Interviewer: The target is a Holliday junction resolvase from Pseudomonadota, possibly just one domain: MNNEIKWTHPELVEIGYNYVLKQLKFPIAAKELKCIGSREQPDVIAFRSNCSLMIECKTSMADFRADFKKPERQGLLSSIGNYRLYLAPKGLIKLSLIPERWGLLEVNDKGKVEVVKFMRGNIYIGNHAPEVHQEDDDYFHLSDLEKERAFLYSMMIR

The starting binder is an 86-residue miniprotein: SDFLDALANKAGTISPMELERLVRARLESVAGGELTESIRNALTDIMFEFADAQEEHGPDVGLSRDLRRRLAALEREARRQRRRRQ

Predicted starting complex, target first:
């Protein structure tokens, strides 16, 4: 019991936010961004000129199981983020439960991010059409650009 | 039945996500389209129960009789949904 690594949801969001800006070098990001009319509120959303990334922070298996059931995760609705990561305390989520094309980041007992599953090296996207890029990049998702435009607008006016 | 027998033979070699993917594809085929929320949620619960069994008994654990019965029930429900669409 005392060996469990625990982080609150806000702490994970802050850690994920800093990771995207400082380690992945995304120039802009937002935490818990509300977008009027959106079903989705990503814990972290980040943008480059040619791609997006989102992070979903999980503090319990119950939260993770509920996320899996969302229509956006079940292929019933489009979603945001060309790159999609779960972020959780070390030991919470088994790698075998991470969906195809999703990554997993873990936060150890010292608050350091460990990359459990994601592409190696830097995230770069070329001038390829999104569909061609999806075939070449196992972590790339086709995203809903109209939704992302709305999130960018929300970032600008907050 | 043949699908469930083949799945049971594979269970000791596949991950929970692979199980879910195979069953979802089968159920969508049987239903003739998009699955209902009820069927999707039940399948997700089965996937997580299989994952728990792998953690408790090892990665090569098979598909339990209870999980197999529940999967068969989902297949029957998917057939009912196909008939309702016609």

Where do they meet?

Designer: The structures and outcomes here are all computed, and none is measured. The binder's second and third helices cover a hydrophobic patch formed by target M61, F64, F68, L97 and P99. Target R65, K69 and K94 add positive charge, and L76 lies in a nearby loop.

Interviewer: What does the binder mutation M17K do?

Designer: It ranks far lower than the start. M17, in helix 2, packs against target F68, L97 and P99, but with lysine the model cannot place the binder confidently. A charge is probably costly among those nonpolar groups.

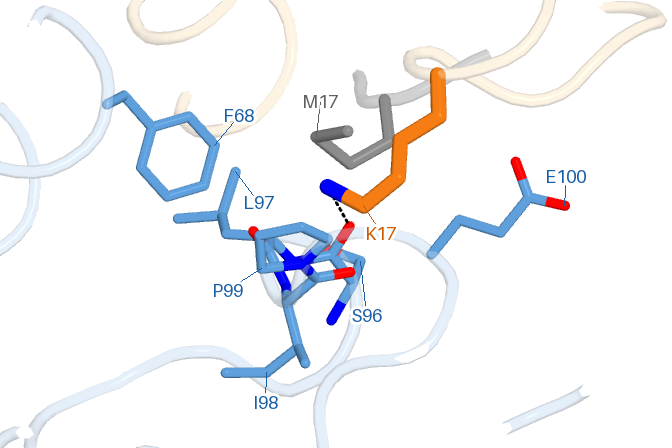
M17K near target F68, L97 and P99, with the old side chain gray, the new one orange and target residues blue. Only one of the repeated predictions is pictured each time, with dashes for its possible hydrogen bonds; the text follows the consensus of the predictions, so the two can differ.

Interviewer: And P16A/M17T/E34P?

Designer: This mutant scores below the start. Binder P16 and M17 normally share target L97, while loop residue E34 rests on target L76. Smaller side chains might leave L97 poorly covered, but the pose is uncertain and no single mutation can be blamed.

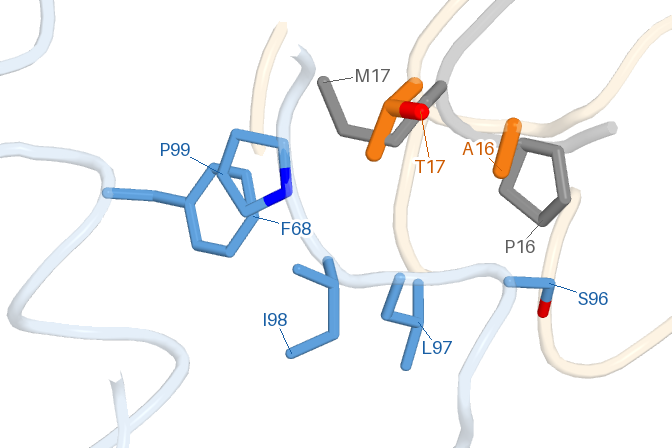
P16A and M17T beside target F68, L97 and P99.

Interviewer: What about E20Y/E49D/L67Q?

Designer: Predicted binding is much stronger, making this the current lead. In helix 2, E20 only grazed target Q74, whereas Y20 hydrogen-bonds to it and packs against target F68. Binder R24 also gains a hydrogen bond to the Q74 backbone. D49 brushes target R65, and binder position 67 has no lasting contact either way. Tyrosine's ring and hydroxyl offer a plausible explanation, though the mutations arrive together.

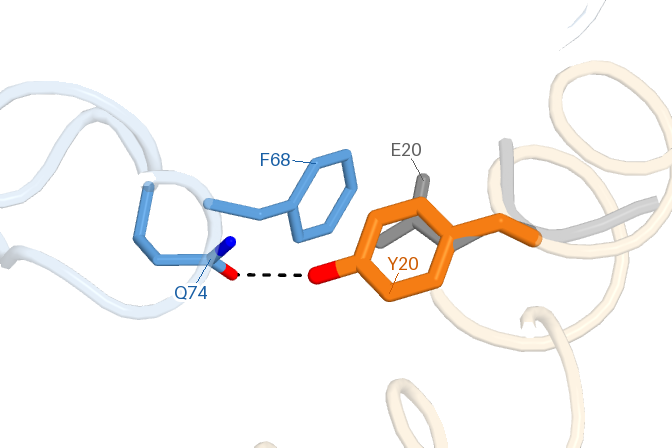
E20Y with target F68 and Q74.

Interviewer: How does F48V compare?

Designer: It falls far below the current lead. F48, in helix 3, spans target M61, F64, R65, F68 and L97. Valine is presumably too short to fill that space, and no reliable pose emerges.

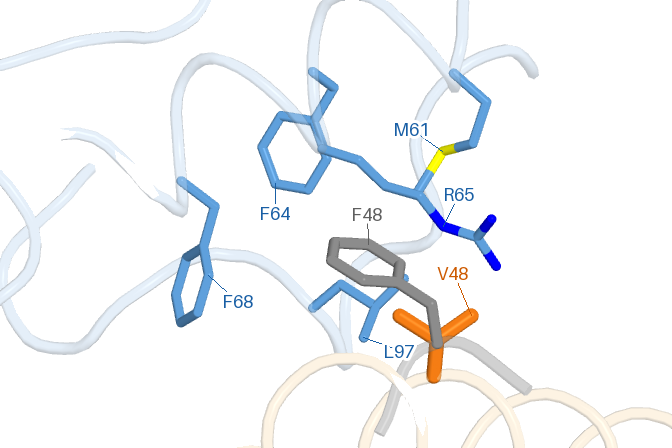
F48V amid target M61, F64, R65, F68 and L97.

Interviewer: And the reversion D49E?

Designer: The ranking is essentially unchanged, so D49 stays. Glutamate loses the faint touch on target R65, suggesting that either acid serves at this helix 3 position.

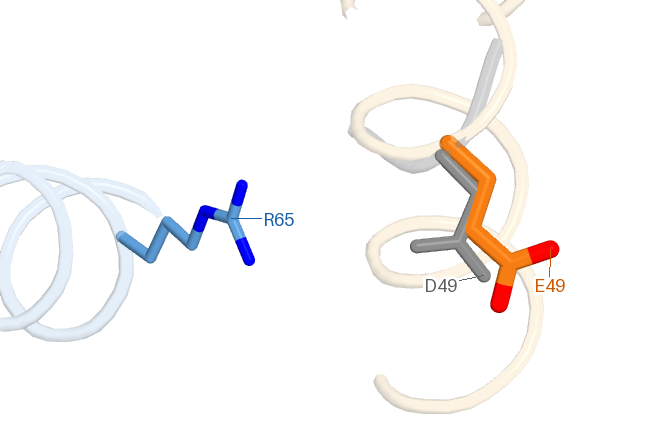
D49E near target R65.

Interviewer: What happens with M17Y/Y20E/R21H?

Designer: By the model, it is far less likely to bind. These helix 2 mutations enlarge residue 17, remove the tyrosine that meets target F68 and Q74, and replace an arginine skimming target E100. Without a dependable pose, their effects cannot be separated.

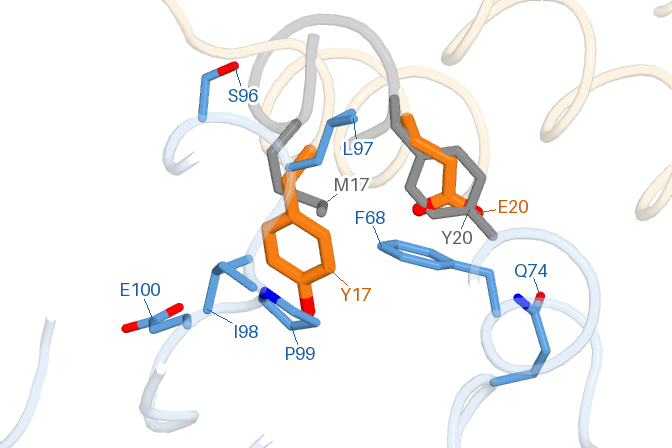
M17Y and Y20E with target F68, Q74, L97 and P99.

Interviewer: What about T44I?

Designer: It ranks higher and becomes the current lead. Isoleucine keeps threonine's packing from helix 3 onto target F68 and K69, and also reaches Q74. Trading a hydroxyl for more hydrocarbon probably suits the aromatic ring and the lysine's nonpolar stem.

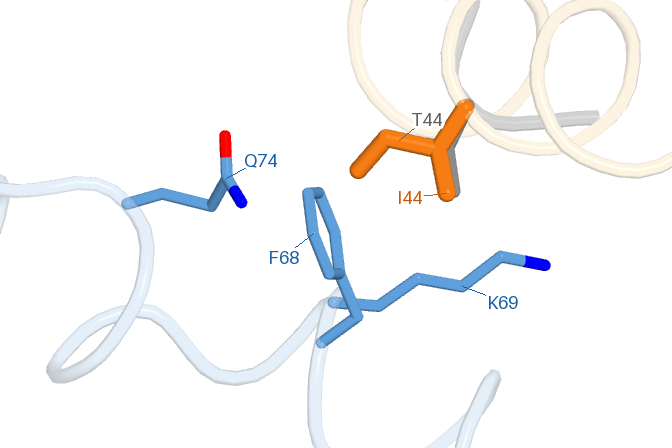
T44I with target F68, K69 and Q74.

Interviewer: And F48L?

Designer: The modelled interaction gets weaker. Leucine keeps target R65 but loses M61, F64, F68 and L97. Binder R40 gains packing on target Q74, and binder D52 a salt bridge to R65, without making up the difference. As with valine, a smaller hydrophobic group seems unable to replace the ring.

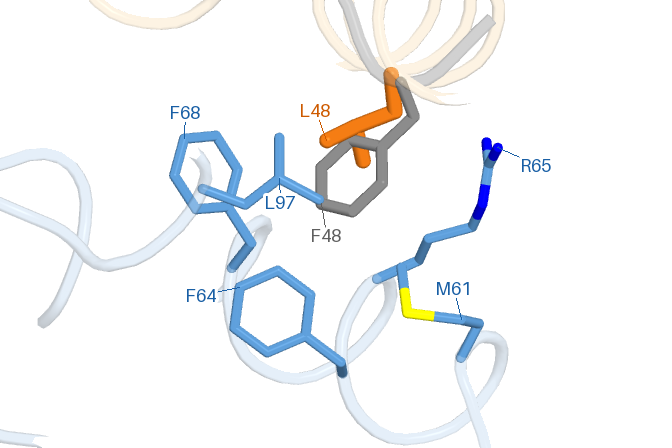
F48L with target M61, F64, R65, F68 and L97.

Interviewer: What does E34G do?

Designer: It scores about level with the current lead, which keeps E34. Glycine gives up the loop's contact with target L76, so that contact apparently contributes little.

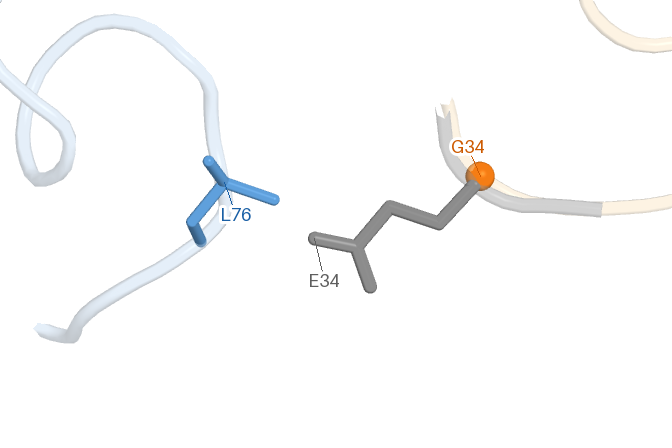
E34G beside target L76.

Interviewer: How about M17R?

Designer: Predicted binding is weaker. Arginine keeps target L97, touches S96 and forms a salt bridge with E100, but loses F68. Together with the lysine result, this suggests that nonpolar packing is worth more here than charge.

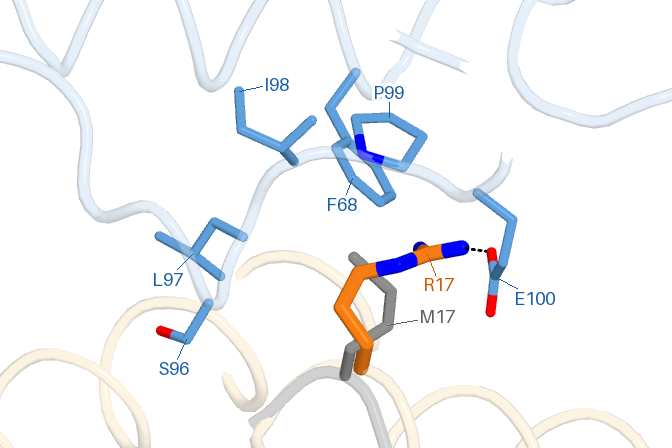
M17R with target F68, S96, L97 and E100.

Interviewer: And N41E?

Designer: It ranks lower. Both side chains pack from helix 3 against target K69, and the acid gains no salt bridge. The contacts don't explain the drop.

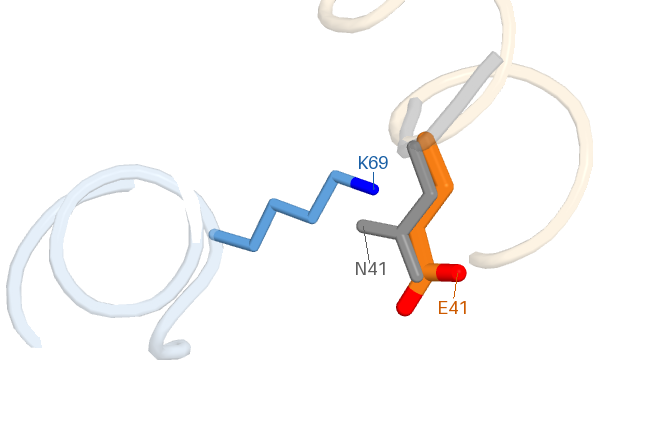
N41E beside target K69.

Interviewer: What about P16H/I44E/D49Q?

Designer: This mutant scores far below the current lead. There, P16 lightly touches target S96 and L97, I44 packs on F68, K69 and Q74, and D49 now pairs with R65. An acid against F68 could be costly, as could losing the salt bridge, but the mutant's pose is too uncertain to say.

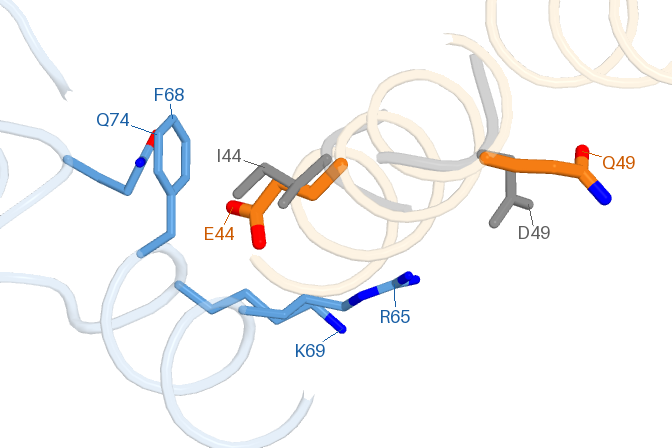
I44E and D49Q laid onto the earlier design's pose, with target R65, F68, K69 and Q74.

Interviewer: How does D45W fare?

Designer: The modelled interaction gets much weaker. D45, in helix 3, forms salt bridges with target R65 and K69. Tryptophan merely packs on R65, and binder I44 loses target Q74. Those positive charges appear to need an acidic partner.

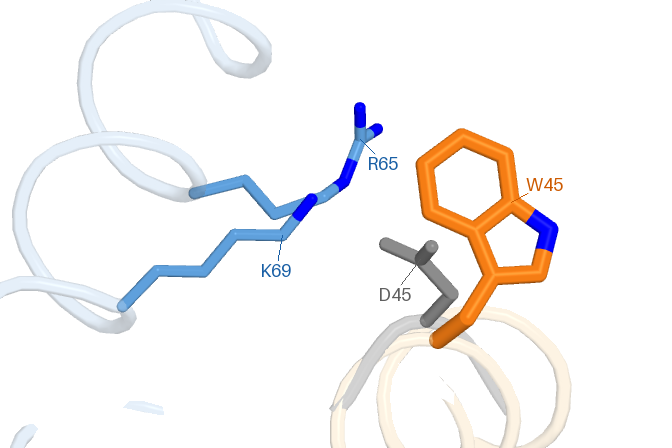
D45W with target R65 and K69.

Interviewer: And M17W/N41Y?

Designer: It ranks far lower. W17 keeps target F68 and L97, adds P99 and hydrogen-bonds to the L97 backbone, while Y41 still packs on K69. Binder R40 picks up target Q74, but Y20 and R24 lose their hydrogen bonds to it, and Y20 leaves F68. The added bulk may displace helix 2, though neither mutation is isolated.

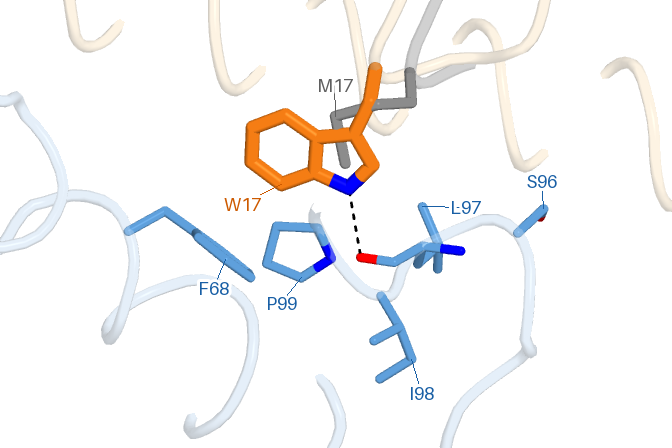
M17W with target F68, L97 and P99.

Interviewer: What about S15G/E34Q?

Designer: It scores above the current lead and replaces it. Both are loop positions: residue 15 has no persistent target contact before or after, and Q34 rests on target L76 as glutamate did. Binder P16 settles onto target L97, R40 moves from L76 to Q74, and I44 loses Q74. These shifts don't clearly explain the gain or credit either mutation.

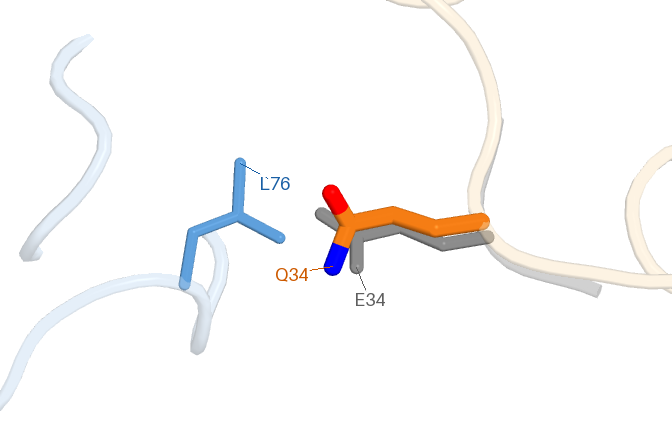
E34Q beside target L76.

Interviewer: And M17L?

Designer: By the model, it is more likely to bind, and it becomes the current lead. Leucine keeps target F68 and L97, trading P99 for S96 and I98. The salt bridge to target K94 passes from binder D52 to E55. A compact, branched hydrophobic group seems to fit this patch better than methionine.

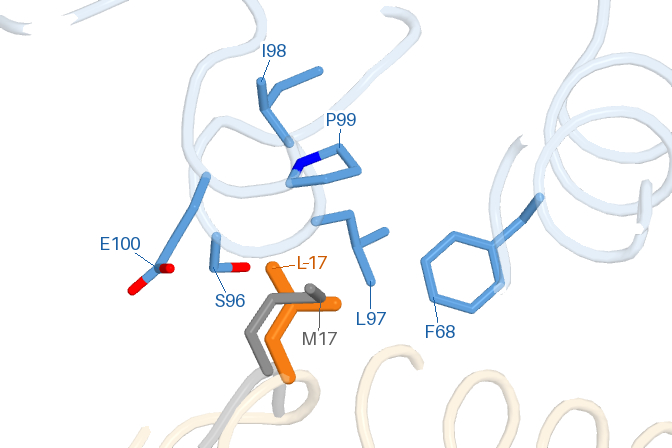
M17L with target F68, S96, L97, I98 and P99.

Interviewer: What does D52E do?

Designer: Predicted binding hardly changes, and D52 stays. In helix 3 it only grazes target R65, and glutamate makes no consistent contact, so little seems to be at stake.

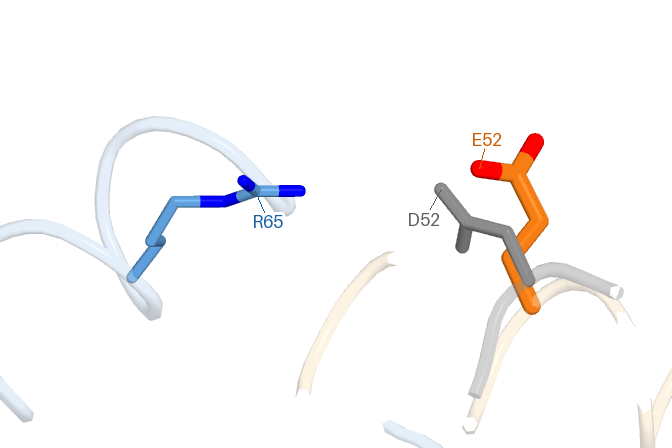
D52E near target R65.

Interviewer: And L17F/I44L/A51D?

Designer: It ranks far lower. F17 trades leucine's contacts for target P99 alone, while L44 keeps F68 and K69. In helix 3, D51 retains alanine's contact with target L97 and adds a hydrogen bond to S96 and a salt bridge to K94, which binder D52 also gains. However, binder Y20 stops packing on F68 and Q74, and F48 loses M61. The new polar contacts apparently cannot repay the lost packing, whichever mutation is responsible.

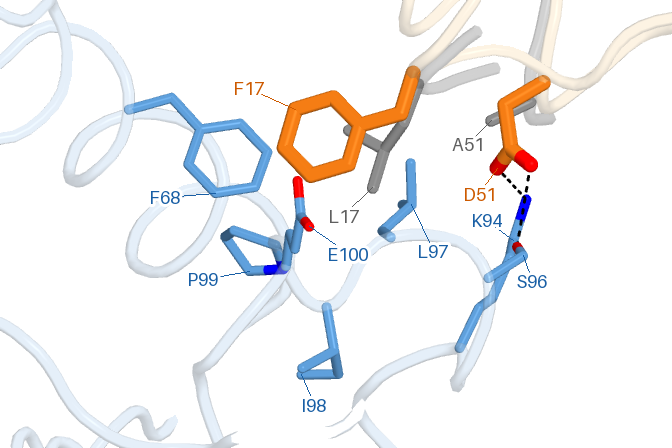
L17F and A51D with target F68, K94, S96, L97 and P99.

Interviewer: Which design comes out best overall?

Designer: The one carrying S15G/M17L/E20Y/E34Q/T44I/E49D/L67Q, which ranks far higher than the start and has a confidently predicted interface: SDFLDALANKAGTIGPLELYRLVRARLESVAGGQLTESIRNALIDIMFDFADAQEEHGPDVGLSRDQRRRLAALEREARRQRRRRQ

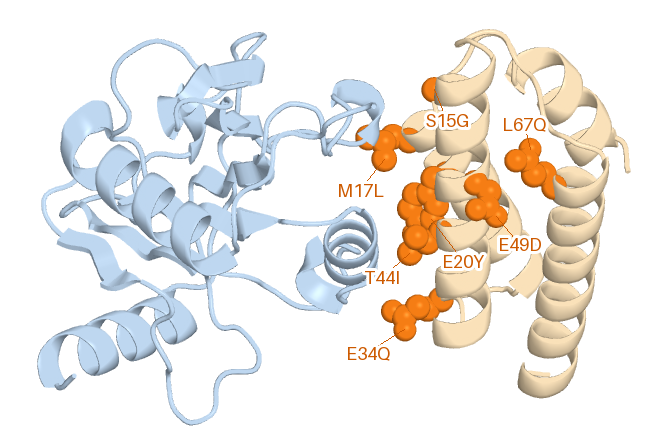
The final complex, with the target pale blue, the binder pale orange and side chains that differ from the start as orange spheres.

Interviewer: So what does this target want from a binder?

Designer: The predictions favor close hydrophobic packing around target F68 and L97: a phenylalanine at binder position 48, leucine at 17 and isoleucine at 44. The best design borders these with Y20 and R24 hydrogen-bonding to target Q74, D45 pairing with K69, and E55 with K94. Position 34 looks tolerant, and either acid serves at 49 and 52.

They disfavor shrinking F48, positive charge at 17, glutamate at 41 and tryptophan in place of D45. Aromatics at 17 also fare poorly, though they appear only alongside other mutations. A new salt bridge seems a poor trade if it costs packing on F68.